# Antibody design against a Metabacillus DUF2187 protein

The site on this DUF2187 domain-containing protein from Metabacillus posed a mixed chemical problem. Its strands set hydrophobic side chains among lysines and acidic residues, while its loops offered both nonpolar surface and backbone groups available for hydrogen bonding. An antibody Fv had to cover the greasy parts without leaving their polar neighbours buried and unpaired.

Target sequence: MHKEQPHSVTTVDYKRIDDNKCFVEVKGYDAILGSEFKGVIKFLNGEPFGDIIHPLNSSLSPDCRVFVTTYLITKYNEGEYN

Starting Fv: VH: QVQLVQSGAEVKKPGSSVKVSCKASGGSSNDYTVSWVRQAPGQGLEWMGWIFPVIGSTNYAQKFQGRVIITADESSNTAYMELNSLKSEDTAVYYCAKDGYNYDDYDEGDSFGLLGIWGQGTMVTVSS VL: DIVLTQTPLSLPVSLGDQASISCRSSQSVVTDYGISLLHWYLQKPGQSPKLLIYKVSNRASGVPDRFSGSGSGTDFTLKISRVEAEDLGVYFCSQVNRRLPITFGAGTKLELK

Predicted complex (target, then binder):
Amino acid sequence: MHKEQPHSVTTVDYKRIDDNKCFVEVKGYDAILGSEFKGVIKFLNGEPFGDIIHPLNSSLSPDCRVFVTTYLITKYNEGEYN
Amino acid sequence: QVQLVQSGAEVKKPGSSVKVSCKASGGSSNDYTVSWVRQAPGQGLEWMGWIFPVIGSTNYAQKFQGRVIITADESSNTAYMELNSLKSEDTAVYYCAKDGYNYDDYDEGDSFGLLGIWGQGTMVTVSS
Amino acid sequence: DIVLTQTPLSLPVSLGDQASISCRSSQSVVTDYGISLLHWYLQKPGQSPKLLIYKVSNRASGVPDRFSGSGSGTDFTLKISRVEAEDLGVYFCSQVNRRLPITFGAGTKLELK
């Protein structure tokens, strides 16, 4: 049985700079575009920034961008990037 | 103002390696990508790869995969490009470039890898 | 890889002429959000390339308003309304896209007749 791959994202690495700033590398799969992606996210004062989640410049499909953004915020709030 | 200063010209034999340095001065942030782009004499520009220095994340063009190693030293604000197994067709000027934007919020100019600041170039000549 | 095809490869002009340079991509460089990640660089003789236009139509800092960019999808144009001597050199279009590698057009040499 063949099945389509869902959206996915995993943390490859992270680096905490100080209490307010850390960087996260992710990789994943955009199921709507049918392609893999990777990118670096800057967390500044608890808010994530990066090309792959940018509201205007992202290369991800809209659903995947939301998926990745949600993943990042969840991981951050769970203390996974300390 | 941020400037990128590269190491000096090199003459190399086929089969050897070269390591070119690119030092950022006039700034302290490593929040950006540093790309390496080469230009053979009389030819166009060819992107080789980039590094995000703060976390060490790299991406290489498939043509250079396995021959190029891009590294960075945060403490000295210096990026390096090492190209192995040199051939005569690797004779080129090698440029480093970094994006010219410092993103602390989203705006129209946000883009990693937009090459806003370029080094002066390093001529690498590969000859027997 | 996304191939960028520039035309013409050589563009002889007289000072004061209007110049127009075309860049055509092998695939769309537009994102799902309507943004095209297509940029222009100028390399003057003996110098490093310098960013001129980003995201199709935005002039980089210090770039005079005689330079303008336009286009969408796969077809992009750089125009110079009145060529000055300082504009001579090689113009490259470039794309920065979710697909690696970053690629450049072959360049258009703007030169005096």

All structures and binding effects described here were computed, and none was measured. Numbering is sequential along each chain rather than following an antibody scheme, and antibody residues are marked heavy or light.

## 1. Heavy Y106H and light Y33G

With heavy Y106H and light Y33G, predicted binding was weaker than for the starting design. Heavy Y106 in CDR-H3 had rested against target F49, H54 and P55, and light Y33 in CDR-L1 against target L56, S58, P62 and R65. Both had also hydrogen-bonded to the target backbone. Neither replacement held a steady contact, and the pose shifted. The smaller residues probably could not span these surfaces, and the starting design stayed.

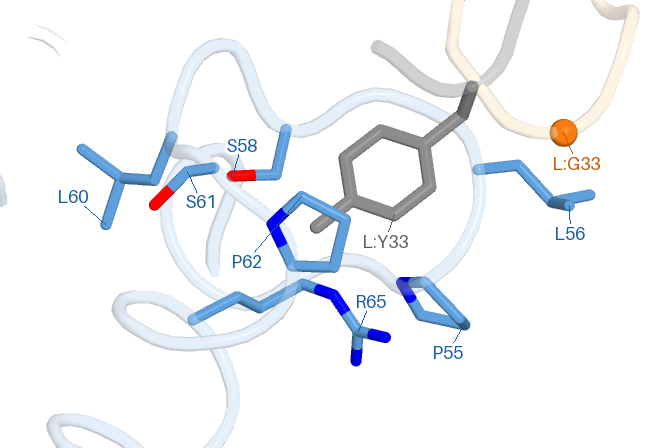
Light Y33G near target L56, P62 and R65, with the old side chain gray, the new residue orange and target residues blue. Throughout, dashed lines are the polar contacts of just the one model drawn; the text counts only contacts that most of the models share.

## 2. Heavy D31E and light T31A

Heavy D31E with light T31A left predicted binding about the same. The longer acid in CDR-H1 retained contact with target F23 and the salt bridge to K42, and added a bridge to K21. Light position 31 only skimmed the target before and after. Losses elsewhere, including light D32 against target P62, may have offset the new bridge. The mutant was not adopted.

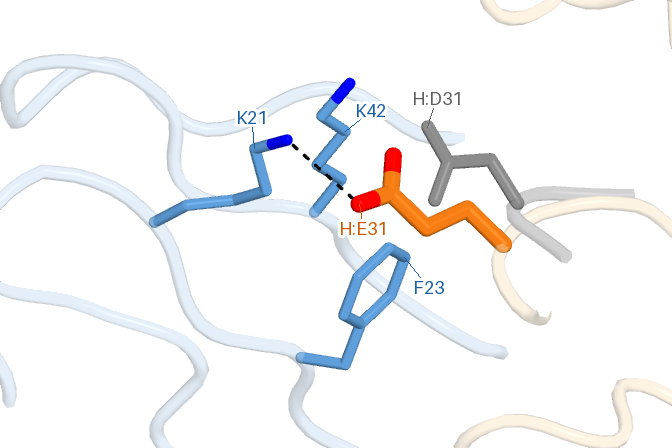
Heavy D31E beside target K21, F23 and K42.

## 3. Heavy I55T and heavy S111Y

The mutant carrying heavy I55T and S111Y came out far behind in the prediction and was dropped. Heavy I55 in CDR-H2 had covered target D13, Y14, F23, V24 and V40, whereas heavy S111 had no steady partner. The mutant could not be placed reliably on the target. Threonine may have been too small and polar for that strand patch, or the added tyrosine may have disturbed CDR-H3.

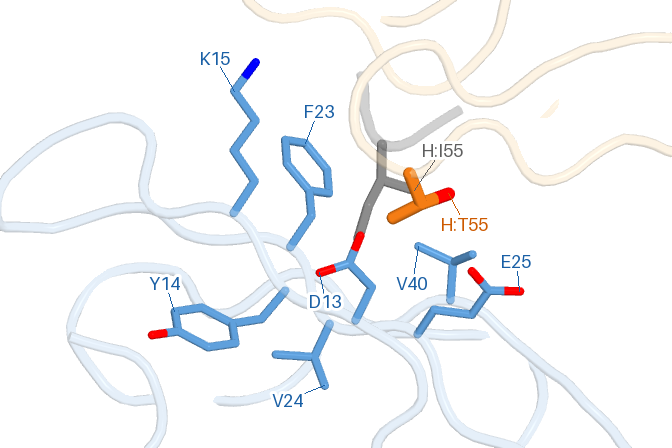
Heavy I55T among target Y14, F23, V24 and V40.

## 4. Heavy D31E and light I35V

Pairing heavy D31E with light I35V made predicted binding stronger. The glutamate again bridged target K21 and K42. The smaller valine still touched target L56, and nearby light Y33 gained a hydrogen bond to the backbone of target S61. Since heavy D31E had brought no gain alongside light T31A, a better CDR-L1 fit was plausible, though neither swap was tested alone. Both entered the best design so far.

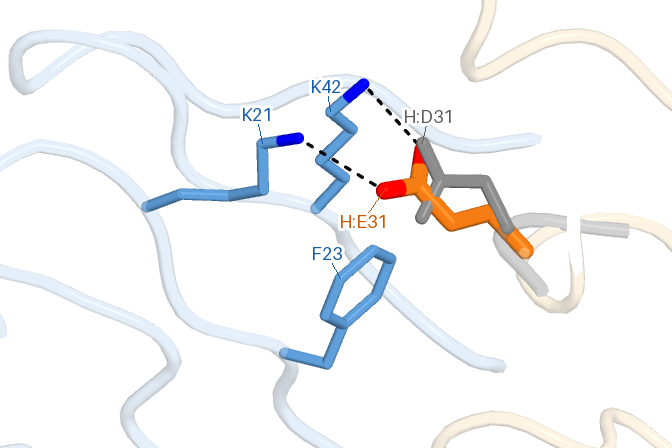
Heavy D31E with target F23 and lysines K21 and K42.

## 5. Light R98Q and light R99D

Predicted binding was much weaker after light R98Q and R99D, and neither was kept. In CDR-L3, light R98 had contacted target L33 and S59, while its replacement lay against D51. Light R99 had hydrogen-bonded to target S35, but aspartate only grazed E36 and F37. Removing positive charge and adding an acid near target E36 and D51 may have been electrostatically unfavorable.

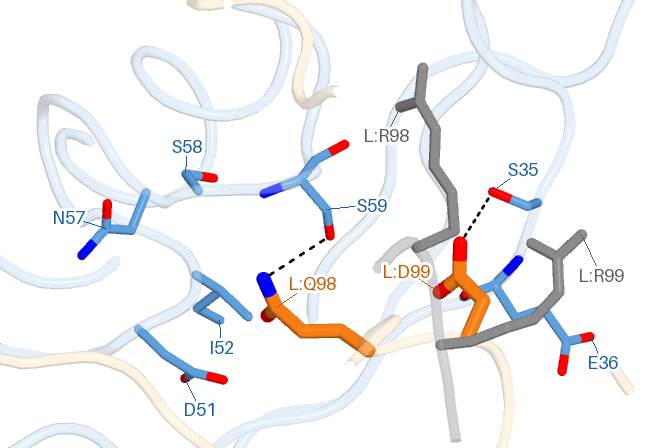
Light R98Q and R99D near target S35, E36, D51 and S59, with the old binder laid onto the new pose.

## 6. Heavy I55L and light R99L

Heavy I55L with light R99L came out ahead in the prediction. Heavy L55 kept the isoleucine's strand contacts and also reached target E25. Light L99 gave up the hydrogen bond to target S35 and settled against F37 and S59. Better nonpolar packing at either site could have outweighed that loss and the loss of a backbone hydrogen bond from heavy V54 to target K15. Both leucines were carried forward.

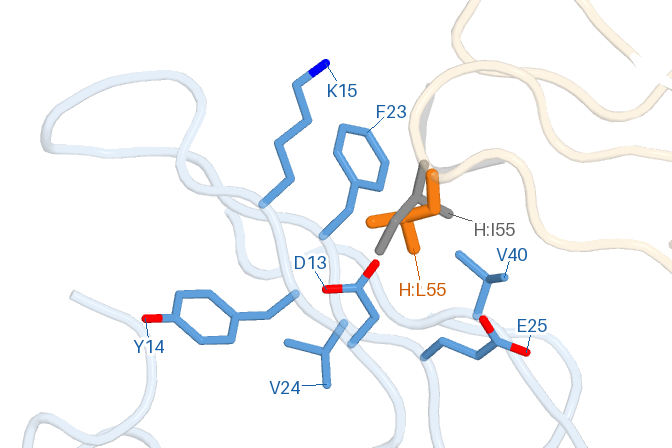
Heavy I55L among target Y14, F23, E25 and V40.

## 7. Heavy G109K and heavy S111G

The CDR-H3 swaps heavy G109K and S111G strengthened predicted binding and joined the best design so far. Their own contacts did not explain this: heavy position 109 still lacked a steady partner, and 111 still only brushed target N57. Elsewhere, heavy Y101 gained contact with target D51, and the backbone of heavy D110 hydrogen-bonded to target N57, suggesting an indirect effect through loop shape.

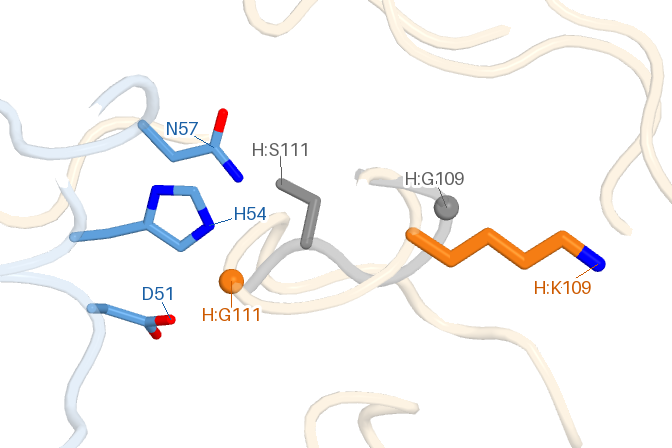
Heavy S111G and G109K with target D51, H54 and N57.

## 8. Heavy L55I and light L99K

Heavy L55I and light L99K put the mutant far behind in the prediction, so both leucines stayed. The isoleucine lost target K15 and V40 while gaining D13, and the lysine lost target F37. The pose shifted, separating heavy F52 from target F23 and heavy Y101 from target G50 and D51. Earlier designs had tolerated isoleucine and a positive charge at these positions, so the cost may have depended on context.

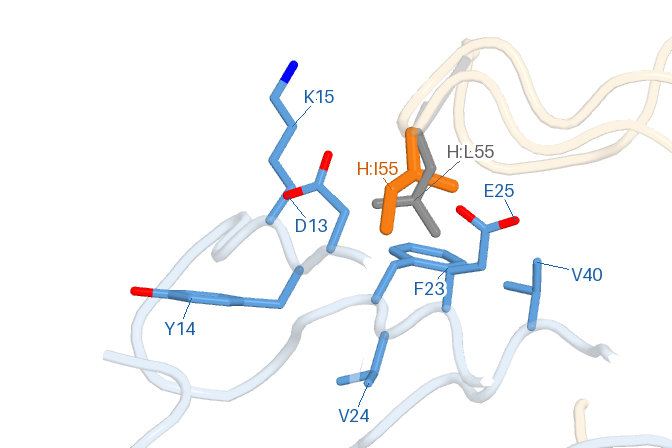
Heavy L55I near target D13, K15, F23 and V40.

## 9. Heavy E108R and heavy D110N

Predicted binding weakened with heavy E108R and D110N, and the pair was set aside. Heavy position 108 had no steady contact with either charge. Heavy N110 lost the backbone hydrogen bond to target N57 and scarcely reached D51. Because asparagine has the same backbone groups as aspartate, the loss suggested that the altered charges had repositioned CDR-H3, as did heavy Y103 leaving target V40 and K42.

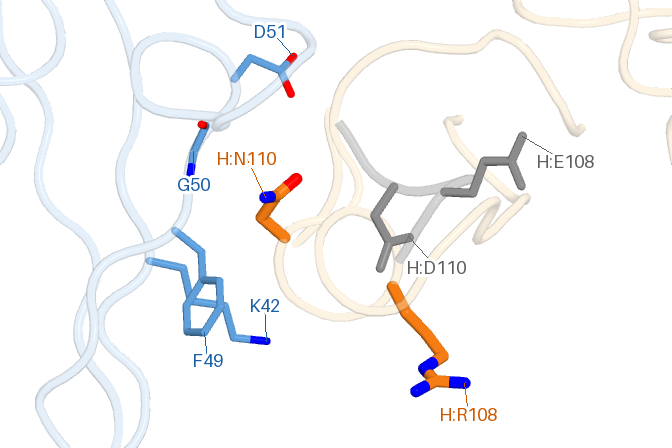
Heavy D110N and E108R near target K42, F49 and D51, with the old binder laid onto the new pose.

## 10. Heavy F52M and light Y33L

Heavy F52M with light Y33L came out behind the best design so far in the prediction. The methionine in CDR-H2 held target V40 but lost F23. The leucine retained target P55 and L56 but lost S58, P62 and R65, and had no hydroxyl to offer the backbone of L60 and S61. Hydrophobicity alone seemed an incomplete substitute for one or both aromatic residues, which were retained.

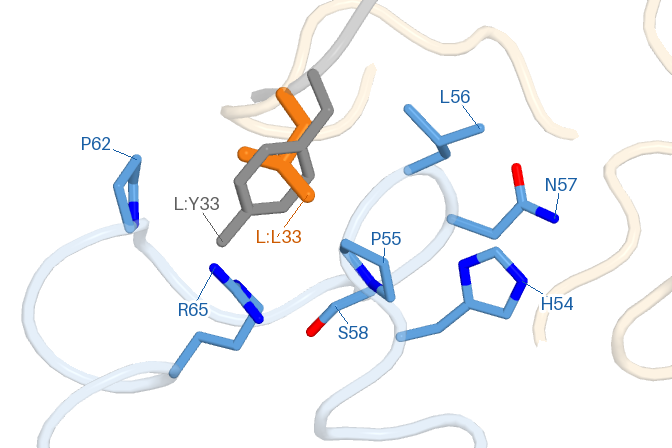
Light Y33L with target P55, L56, P62 and R65.

## 11. Heavy Y101D and heavy Y106S

The swaps heavy Y101D and Y106S gave weaker predicted binding and were discarded. Heavy Y101 had lain over target G50 and D51, hydrogen-bonding to the G50 backbone. Heavy Y106 had bonded to the backbone of target P48 while covering F49, H54 and P55. Neither short replacement made steady contact, probably because each lacked the reach and broad surface of tyrosine.

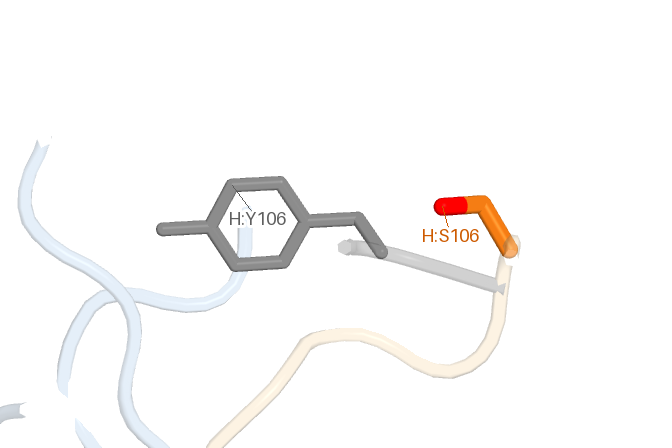
Heavy Y106S, with the old binder laid onto the new pose and no target residue close enough to draw.

## 12. Heavy L55R and light D32H

With heavy L55R and light D32H, predicted binding was far weaker, and no dependable pose emerged. Heavy L55 had occupied the strand patch around target F23, and light D32 had touched target P62. A long, positive arginine would plausibly fit badly on a largely nonpolar patch beside target K15, although the histidine could have contributed. Neither swap was kept.

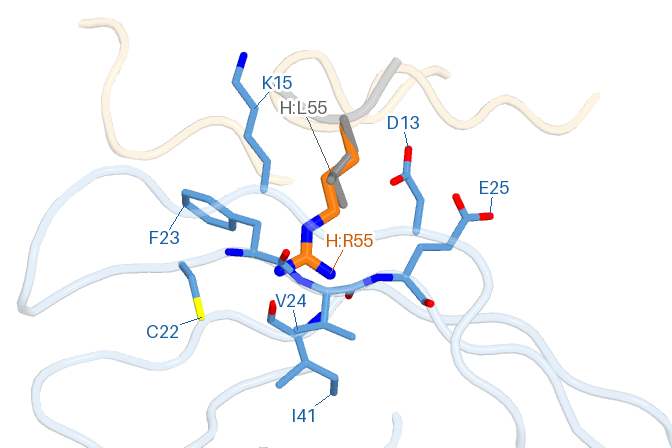
Heavy L55R near target K15, F23 and E25, with the mutant laid onto the earlier design's pose.

## 13. Heavy D110G and light V35I

Heavy D110G combined with light V35I fell behind in the prediction and was dropped. The glycine lost the backbone hydrogen bond to target N57, perhaps by making the loop more mobile. The isoleucine made only glancing contact with target L56 and N57, where valine had sat against L56. Isoleucine had reached L56 in the starting design, so its bulk alone was an unlikely explanation.

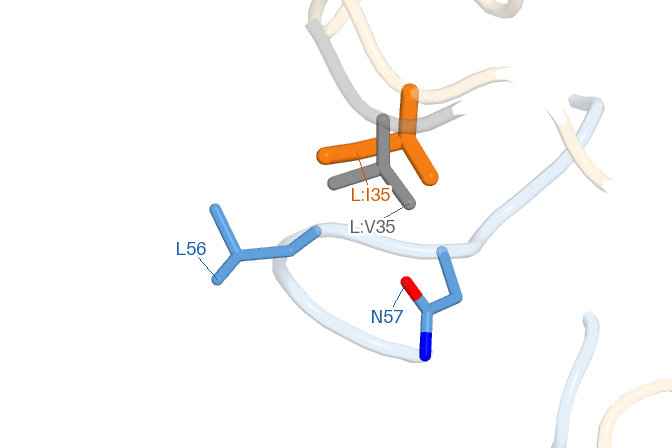
Light V35I beside target L56 and N57.

## 14. Heavy E31D and heavy D110W

Predicted binding became much weaker with heavy E31D and D110W. The shorter acid kept its contacts with target K21 and F23. The tryptophan exchanged the hydrogen bond to target N57 for broad contact with F49, G50, I53, H54 and P55, while heavy Y101 lost its packing against target G50 and D51. The large ring may have displaced a better arrangement of CDR-H3. The best design so far stood.

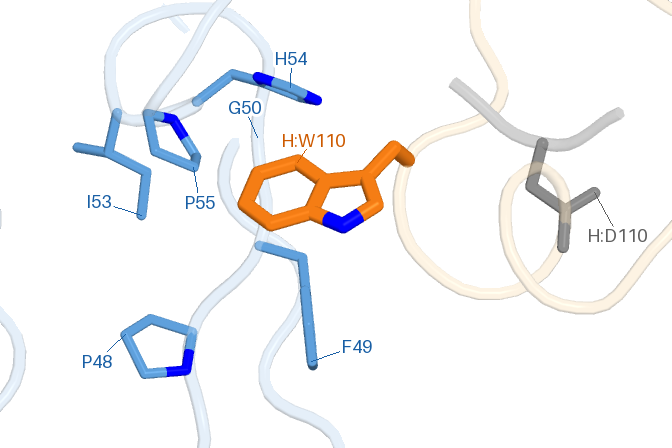
Heavy D110W near target F49, G50, H54 and P55, with the old binder laid onto the new pose.

## 15. Heavy F52Y and heavy Y106H

The heavy F52Y and Y106H mutant came out far behind in the prediction and was not adopted. Heavy Y52 touched target V40 but no longer F23. Heavy H106 merely brushed target F49, losing H54, P55 and the hydrogen bond to P48. Both positions still held rings, so the added hydroxyl at one or the shorter reach at the other probably mattered.

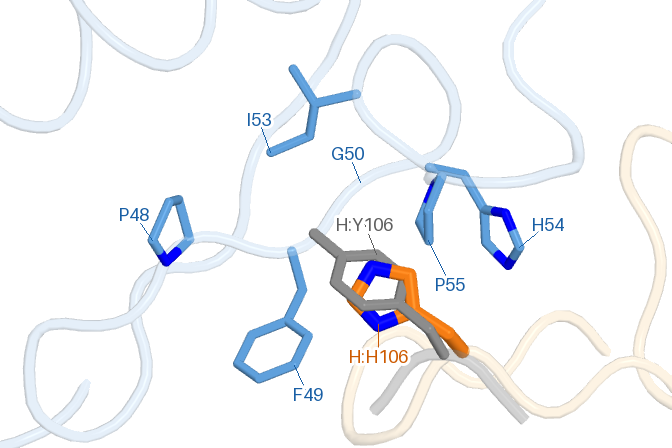
Heavy Y106H with target P48, F49, H54 and P55.

## 16. Heavy Y101W and heavy G111T

Heavy Y101W and G111T came out roughly level in the prediction, leaving the best design so far in place. The tryptophan still covered target G50 and D51 and added H54, but lost the hydrogen bond to the G50 backbone. Extra surface may have compensated for that bond. Heavy T111, like the glycine, made only marginal contact with target N57.

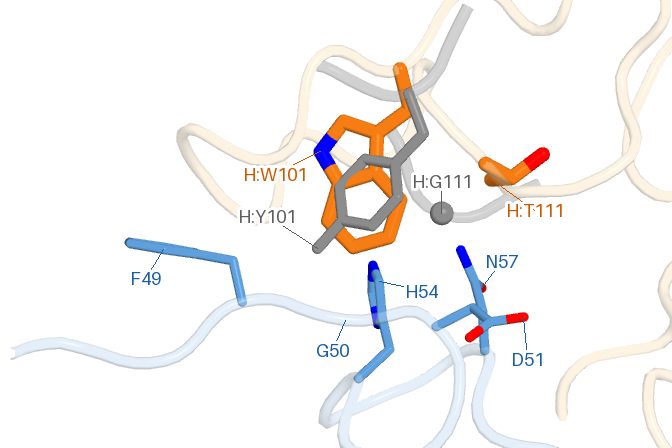
Heavy Y101W and G111T near target G50, D51, H54 and N57.

## 17. Heavy Y106Q and light L99N

Heavy Y106Q with light L99N made predicted binding far weaker. Of the tyrosine's target partners, glutamine kept only P55. The asparagine skimmed target S35, E36 and F37, where leucine had fitted against F37 and S59. Polar amides were probably poor covers for the rings of target F49 and F37, though the two effects could not be separated. Both swaps were rejected.

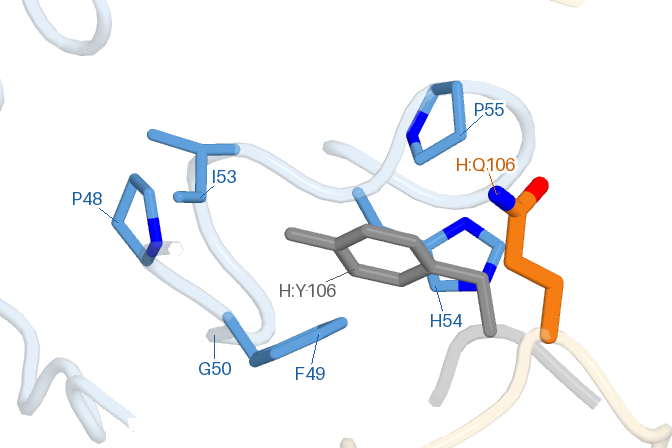
Heavy Y106Q beside target P48, F49, H54 and P55.

## 18. Heavy E31W and heavy Y106W

Heavy E31W and Y106W left the mutant far behind in the prediction, and it was set aside. Heavy W31 touched target K21 and F23 but could not form a salt bridge. Heavy W106 left the surface around target F49 for K21, F23 and K42, while heavy Y101 and Y103 lost contacts. CDR-H3 appeared to have rearranged, possibly because the larger ring did not fit the tyrosine's site.

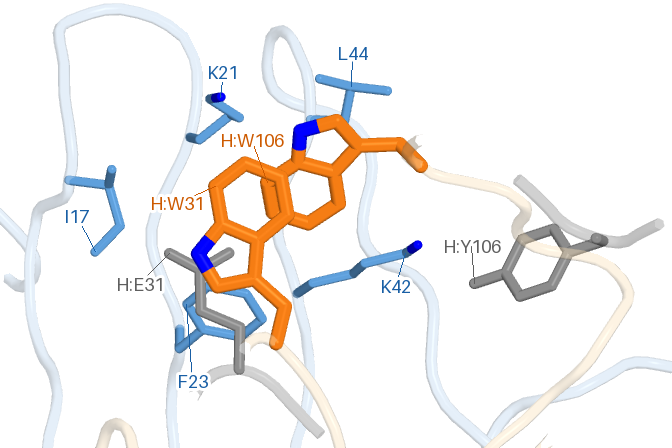
Heavy Y106W and E31W near target K21, F23 and K42, with the old binder laid onto the new pose.

## What the predictions favored

The overall best was mutant 7, whose predicted binding was far stronger than the start's, with a confidently modelled interface. It carried heavy D31E, I55L, G109K and S111G, and light I35V and R99L.

Final Fv: VH: QVQLVQSGAEVKKPGSSVKVSCKASGGSSNEYTVSWVRQAPGQGLEWMGWIFPVLGSTNYAQKFQGRVIITADESSNTAYMELNSLKSEDTAVYYCAKDGYNYDDYDEKDGFGLLGIWGQGTMVTVSS VL: DIVLTQTPLSLPVSLGDQASISCRSSQSVVTDYGVSLLHWYLQKPGQSPKLLIYKVSNRASGVPDRFSGSGSGTDFTLKISRVEAEDLGVYFCSQVNRLLPITFGAGTKLELK

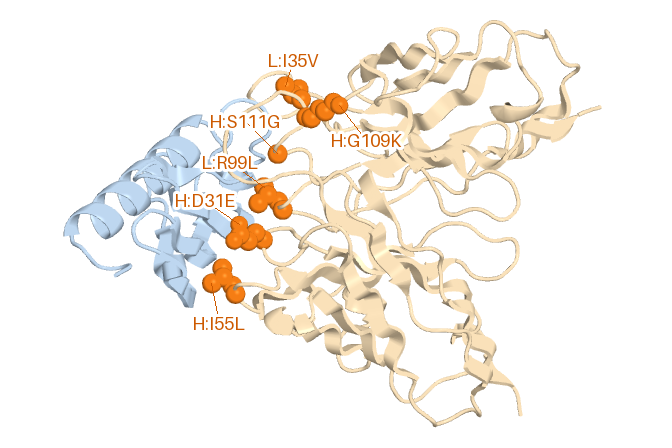
The final complex, with the target pale blue, the binder pale orange and side chains that differ from the start as orange spheres.

Because the swaps came in pairs, preferences at single positions remained inferences. On the strands, the predictions favored heavy L55 and F52 over target F23 and V40, light L99 against target F37, and an acid at heavy 31 near target K21.

Along the loops, they favored tyrosines at heavy 106 and light 33, each combining ring contact with hydrogen bonding to the target backbone. Heavy 101 suited a large aromatic, either tyrosine or tryptophan. Heavy D110 and a compact light V35 suited the stretch at target L56 and N57, and light R98 supplied a positive partner for target D51.

The predictions argued against polar or charged replacements for the leucines at heavy 55 and light 99, against replacing heavy F52 or D110, and against shrinking light Y33. Every mutant that replaced heavy Y106, whether with a smaller or a larger residue, had weaker predicted binding.